Engineer: Which surface of the target does this minibinder cover?

Analyst: It covers a patch of beta strands and adjoining loops on GrpE, the nucleotide exchange factor for the chaperone DnaK, here from the Bacteroidota/Chlorobiota group. Every structure and outcome we discuss is computed, not measured.

Engineer: The target sequence is MIKNKKEKQEKVTEIKIKESEDSTAEIPNEQEPETNEELNRIAELENQAALYKDQYLRTAAEFENYKRRTDAERTEFFAYAGERVLSDMLPVLDDFDRTMESFDKSHDKDALKKGIDLVYAKFRSVLEKQGLKPMKSDGTQFDVNLHEAILQQPDEEKEPETVLNTVEKGYYLKDKVLRHAKVVVSSKPE

The starting binder is DDDEERRRLRRRMYVRIPKGATPEEVLRRLLQWASEYYDYFGGSYFDDEAIERIRLVARYLLR

This is the structural model for those sequences.
């Protein structure tokens, strides 16, 4: 961000310095035709420099306009990225509401448990259809690509760096790790 | 590349606490871990996630 602005300003400053150094040469007395040609060449170079500067400024403005437009489109996309997933969750939320309303009237704990079990199964089904899969981490070898080790403890039975316990479940989204499992890993007994 | 390498190092930077450690020993080791974590990764990495690790370790050991 700030670095990019400073670098652009430094380049412009360097170019100005080089141009001023080139313009310090004195004009010889005996070179009037050569002086006219030199003045014409300087004017041509100044015109070319002005055209390149104009082109640069227009290109920079077009890039900034493209960047601004693209950023706005991305912001809107992310604002509504969850719409389909949330829409698929609404039937689950409706079932929770109905289960709670039924319990508020009847106070039937067995009916409540059944209702919760059904809603939970539906919730897991919706998540699985979206590609969510839990990791099965306990008893496996620690893998830094799947796990985050938060605690190491000695264990006499397990090989070193075995997952002893999962403190926080990890999940996949399809074929990608969505969240690493937070695990306790074994070490050699002391 | 560098960011991924640092994230992998974070995922291996665990605290070691023997079984049967007293609450005082657990606290001492967690404070030592926090100090080493800060020294290695810097203050910008001592965020809510690092604090949650401390919380999870404490809960697991005191359960």
């Amino acid at each position: 961000m700030i670095k990019n602005k400073k670098e652009k300003q430094e380049k412009v400053t360097e170019i100005k310095i080089k141009e001023s150094e080139d313009s310090t040469a004195e004009i010889p007395n005996e070179q009037e035709p050569e002086t006219n040609e030199e003045l014409n060449r300087i004017a041509e170079l100044e015109n070319q420099a002005a055209l390149y500067k104009d082109q640069y400024l227009r290109t920079a403005a077009e890039f900034e306009n493209y960047k601004r437009r693209t950023d706005a489109e991305r912001t809107e996309f992310f604002a509504y990225a969850g719409e389909r997933v949330l829409s698929d969750m609404l039937p689950v939320l409706d079932d929770f509401d109905r289960t709670m309303e039924s319990f508020d009237k009847s106070h039937d704990k067995d009916a409540l448990k059944k209702g919760i079990d059904l809603v939970y199964a539906k919730f897991r089904s919706v998540l699985e259809k979206q590609g969510l899969k839990p990791m099965k981490s306990d008893g496996t070898q620690f893998d830094v690509n799947l796990h985050e080790a938060i605690l190491q403890q000695p264990d006499e039975e397990k090989e070193p760096e075995t997952v002893l316990n999962t403190v926080e479940k990890g999940y996949y989204l399809k074929d990608k790790v969505l969240r690493h499992a937070k695990v306790v890993v074994s070490s050699k007994p002391e | 590349d560098d960011d991924e390498e640092r994230r992998r190092l974070r995922r291996r930077m665990y605290v070691r606490i023997p079984k049967g450690a007293t609450p005082e020993e657990v606290l001492r080791r967690l404070l030592q871990w926090a100090s080493e974590y800060y020294d290695y990764f810097g203050g910008s990495y001592f965020d809510d996630e690092a604090i949650e690790r401390i919380r999870l370790v404490a809960r697991y050991l005191l359960r």

How do they fit together?

Analyst: A binder loop runs along target I150 to Q152, pairing backbones through its V15 and I17. The binder's first helix lies against target V144 and N145, while its third covers target I150, L151, V167 and V184.

Engineer: How would R16E/E52R, in the loop and third helix, change engagement with the target?

Analyst: It strengthens predicted engagement. Binder E16 rests against target Q152, which the arginine only grazed. Binder R52 gains a salt bridge to target E168, despite lying near the positive K182, and binder E49 now pairs with that lysine. Better charge pairing may contribute, though neither replacement is isolated. Both carry forward.

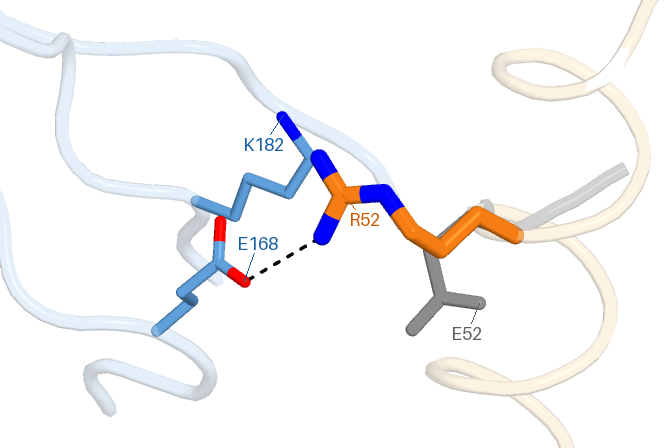
E52R beside target E168 and K182, with the old side chain gray, the new one orange and target residues blue. Dashes in these pictures mark polar contacts in a single prediction; the text counts only contacts that most of the models share.

Engineer: Should R8E/Y60L, in the first and third helices, be avoided?

Analyst: Yes, predicted binding drops. Binder position 8 still meets target V144 but loses its hydrogen bond to N145. Binder Y60 spans target L151, N165, V167 and V184 and hydrogen-bonds to N165, whereas the smaller leucine reaches only V167. Either loss could matter.

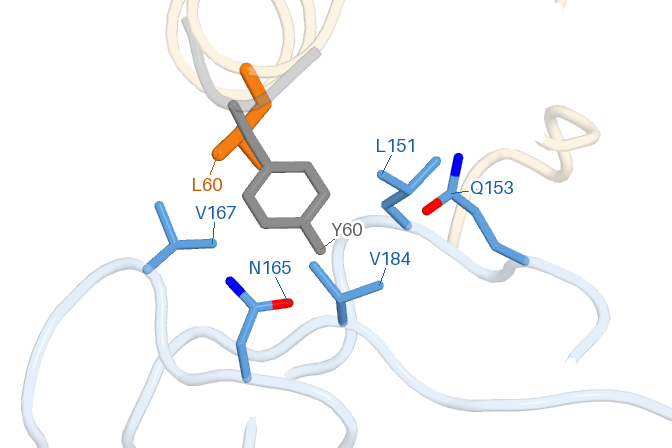
Y60L with target L151, Q153, N165, V167 and V184.

Engineer: Rate E49D in the third helix: helps, hurts, or neutral?

Analyst: Neutral, as modelled. The shorter acid keeps both the salt bridge to target K182 and the like-charged neighbor, target E148. E49 stays.

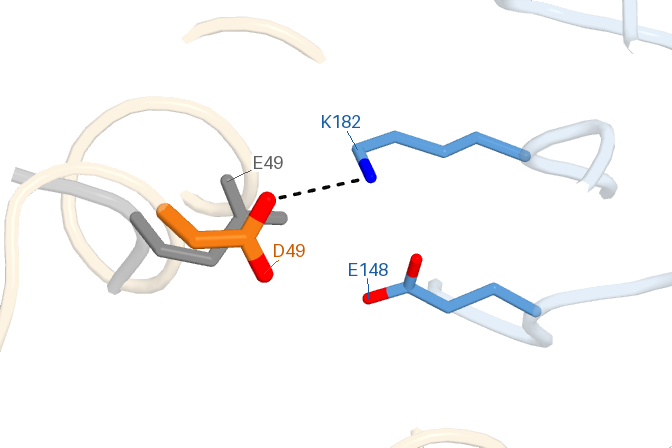
E49D with target E148 and K182.

Engineer: After R10F in the first helix, how well does this binder bind?

Analyst: Probably better than the best design so far, by the predictions. The arginine has no lasting target contact, the phenylalanine only brushes target E148, and binder R53 loses a hydrogen bond to the target A149 backbone. The contacts don't explain the gain, but F10 carries forward.

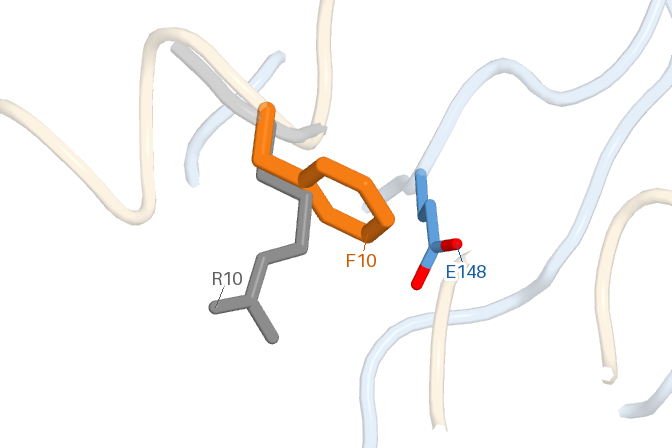
R10F with target E148.

Engineer: How would M13K, in the loop, change engagement?

Analyst: It greatly weakens predicted engagement. Either side chain only skims target A149, yet binder Y14 loses target V185, and binder K19 loses its salt bridge to target D155. Perhaps methionine supports the loop's shape in a way that charged lysine cannot.

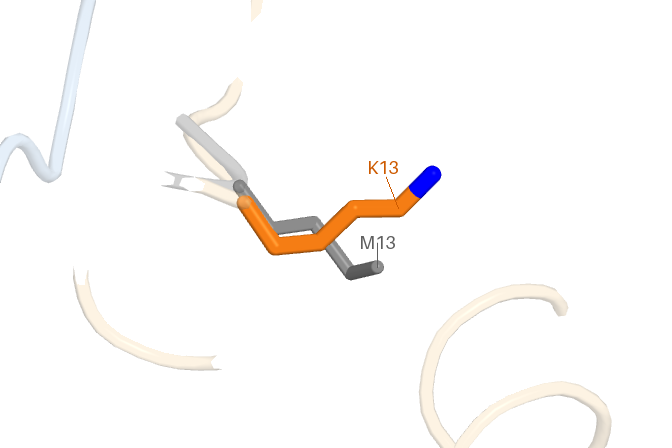
M13K, with no target residue close enough to draw.

Engineer: Should F10W/P18K, in the first helix and loop, be avoided?

Analyst: Yes, predicted binding falls sharply, and no reliable binding arrangement emerges. Beforehand, binder F10 only brushes target E148, and binder P18 lightly meets target Q153 and P154. Added bulk or lost proline rigidity might be responsible, but the two can't be separated.

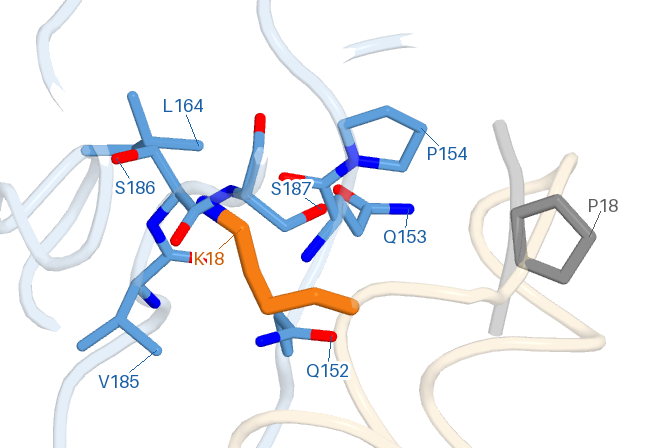
P18K overlaid on the earlier design's pose, with target Q152, Q153, P154, L164 and V185 to S187.

Engineer: Rate R12F/Y60L, in the first and third helices.

Analyst: It hurts badly in the predictions, which cannot place the binder with confidence. The variant gives up both the arginine lying against target F142 and V144 and the tyrosine spanning target L151, N165, V167 and V184. Y60L has now appeared in two poorer variants, though never alone.

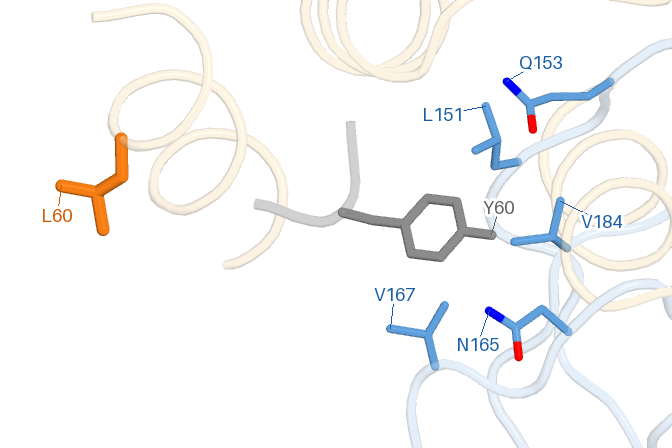
Y60L overlaid on the earlier design's pose, with target L151, Q153, N165, V167 and V184.

Engineer: After F10M/Y60W, in those same helices, how well does it bind?

Analyst: The computed answer is probably less well. Binder M10 makes no consistent target contact. Binder W60 still touches target N165 and V167, but loses L151, V184 and the hydrogen bond. Other contacts shift too, including loss of the bridge from binder K19 to target D155. Tyrosine may fit this patch better than a larger ring.

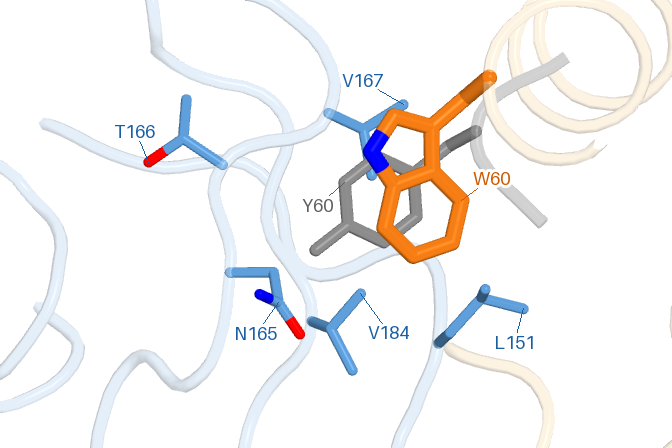
Y60W, with the old binder overlaid on the new pose, beside target L151, N165, T166, V167 and V184.

Engineer: How would Y14A/I17V, both in the loop, change engagement?

Analyst: It greatly weakens predicted engagement, leaving the binder's position uncertain. Binder Y14 lies along target A149 to Q152, reaches V185 and hydrogen-bonds to Q152, while binder I17 rests on target L151. Trimming both may leave the loop too loosely held.

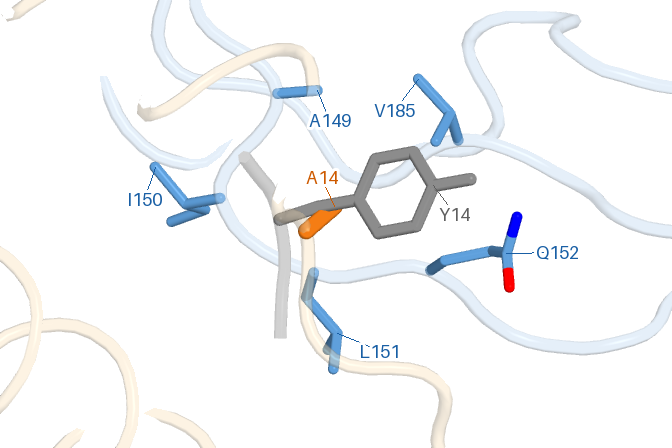
Y14A overlaid on the earlier design's pose, with target A149 to Q152 and V185.

Engineer: Should R12P/V57M, in the first and third helices, be avoided?

Analyst: Yes, modelled binding drops steeply, with no dependable placement. Proline could disrupt the helix where binder R12 meets target F142 and V144. Methionine could crowd the spot where binder V57 sits on target I150 and L151. Neither explanation is tested separately.

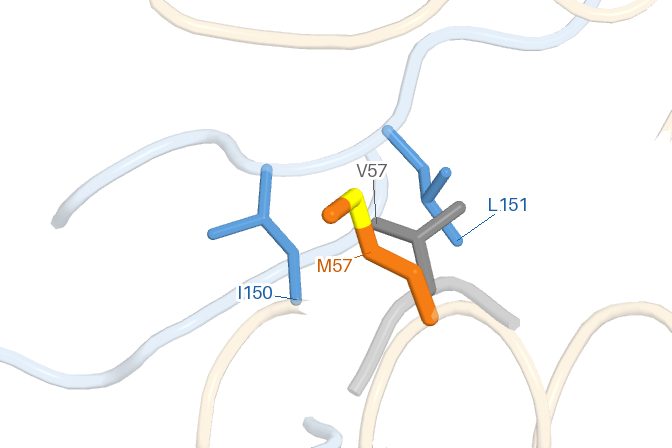
V57M with target I150 and L151.

Engineer: Rate R12K/I17V, in the first helix and loop.

Analyst: It hurts predicted binding. Binder K12 still lies against target F142 and V144, and V17 keeps both the contact with target L151 and the backbone hydrogen bond to Q152. The contacts offer no clear reason for the decline.

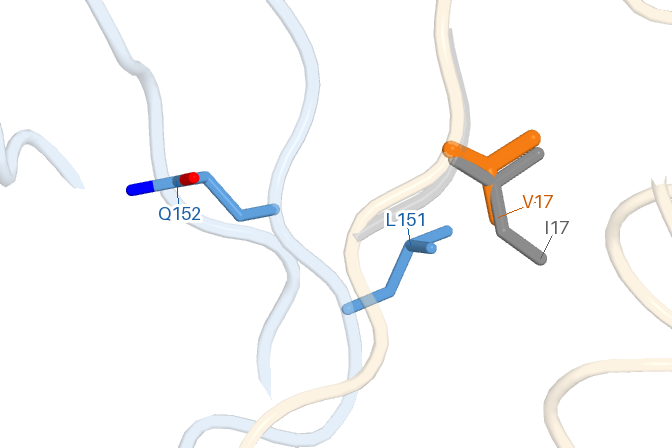
I17V with target L151 and Q152.

Engineer: After F10M alone, how well does it bind?

Analyst: Probably less well, according to the modelling. The light touch on target E148 disappears, and binder K19 leaves target Q153, although binder R53 regains its hydrogen bond to the target A149 backbone. Phenylalanine outperforms both methionine and arginine here, for reasons these contacts leave unclear.

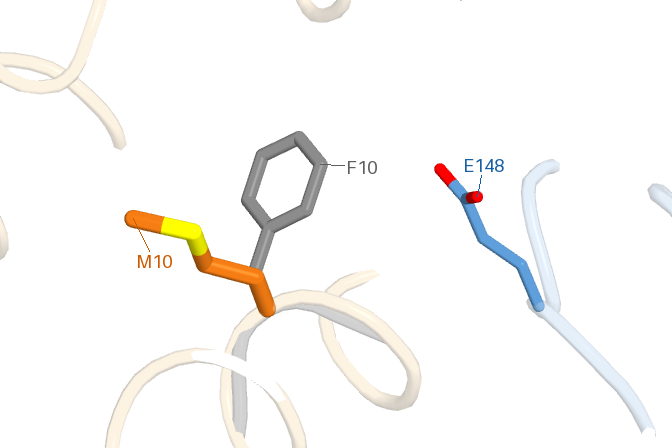
F10M with target E148.

Engineer: How would Y14P/I17V, in the loop, change engagement?

Analyst: It strengthens predicted engagement, and both replacements carry forward. Binder P14 still lies along target A149 to Q152, without tyrosine's hydrogen bond or V185 contact. Binder V17 keeps isoleucine's contacts. Since Y14A/I17V fared so poorly, the residue at 14 matters: proline may hold the loop in a pairing shape that alanine cannot. Whether valine adds anything is unresolved.

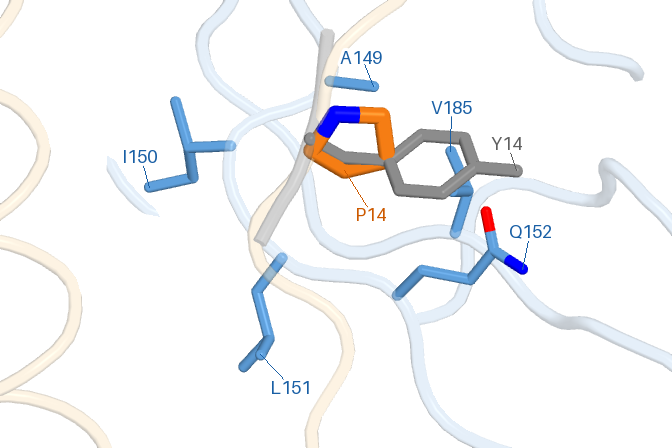
Y14P with target A149 to Q152 and V185.

Engineer: Should K19A/R53K, in the loop and third helix, be avoided?

Analyst: Not necessarily; it is predicted to be neutral. Binder A19 gives up target Q153 and the D155 salt bridge, just grazing P154 and E190. Binder K53 keeps arginine's contacts with target E148 and I150, including the salt bridge, and adds a hydrogen bond to the A149 backbone. The best design so far stands.

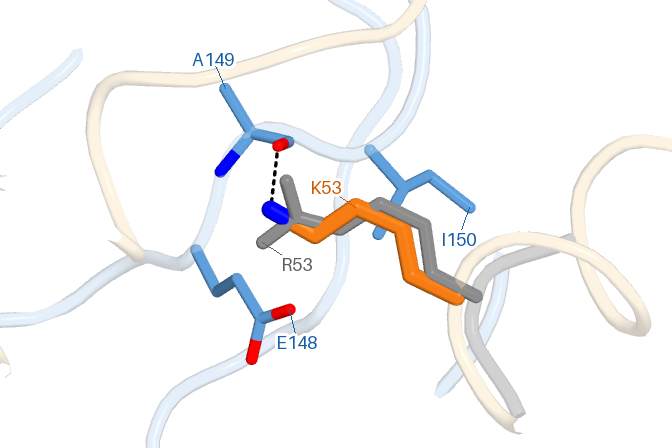
R53K with target E148, A149 and I150.

Engineer: Rate R53K by itself.

Analyst: Neutral in the predictions, so R53 stays. Lysine makes the same contacts as in the previous variant, and either positive side chain seems to suit target E148. The comparison also suggests that binder K19's salt bridge is dispensable.

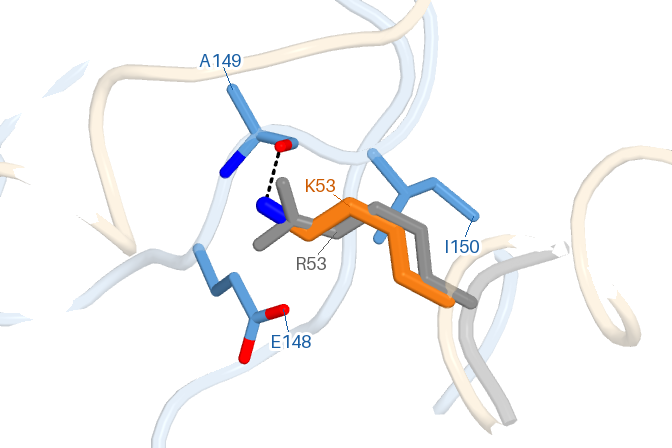
R53K on its own, with target E148, A149 and I150.

Engineer: After M13K/K19A, both in the loop, how well does it bind?

Analyst: It is expected to bind far less well, and no trustworthy arrangement appears. The variant removes the methionine skimming target A149 and the lysine paired with target D155. M13K is the likelier cause, since it was very damaging alone, while K19A was tolerated alongside R53K.

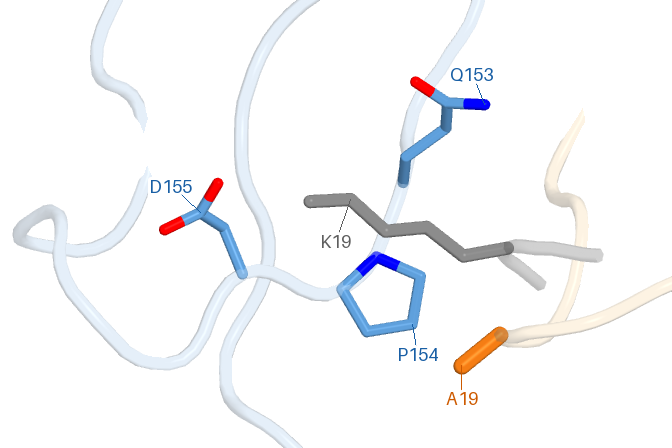
K19A with target Q153, P154 and D155.

Engineer: Which design comes out best overall?

Analyst: The one carrying R10F/Y14P/R16E/I17V/E52R, with a confidently modelled interface and far better predicted binding than the start. Its sequence is DDDEERRRLFRRMPVEVPKGATPEEVLRRLLQWASEYYDYFGGSYFDDEAIRRIRLVARYLLR

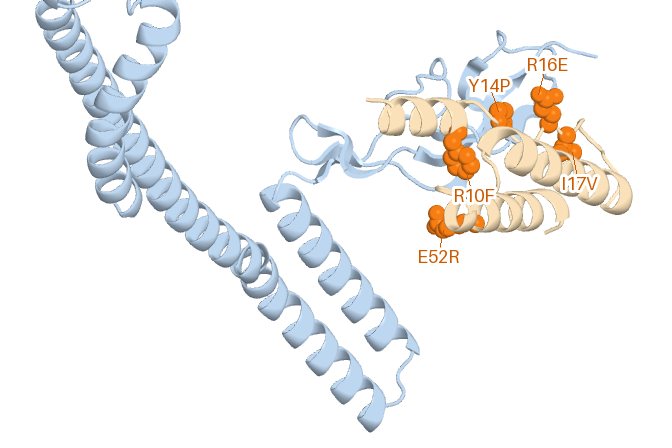
The final complex, with the target pale blue, the binder pale orange and side chains that differ from the start as orange spheres.

Engineer: So what does this target want from a binder?

Analyst: The predictions favor a loop that pairs backbones with target I150 and Q152 through binder V15 and V17, with proline at 14 and glutamate at 16 beside them. Nonpolar binder L56, V57 and L61 cover target I150, L151 and V167, while Y60 supplies a broad ring and a hydrogen bond to target N165. Binder R8, R11 and R12 hold the region around target V144.

They also favor positive side chains at binder 52 and 53, facing target E168 and E148, and accept either acid at 49. Binder F10 and M13 are worth keeping despite their scant contact. They most clearly disfavor lysine at 13, methionine at 10 and alanine at 14. Replacing binder R8, R12, P18, V57 or Y60 also looks risky, though that evidence comes only from paired replacements.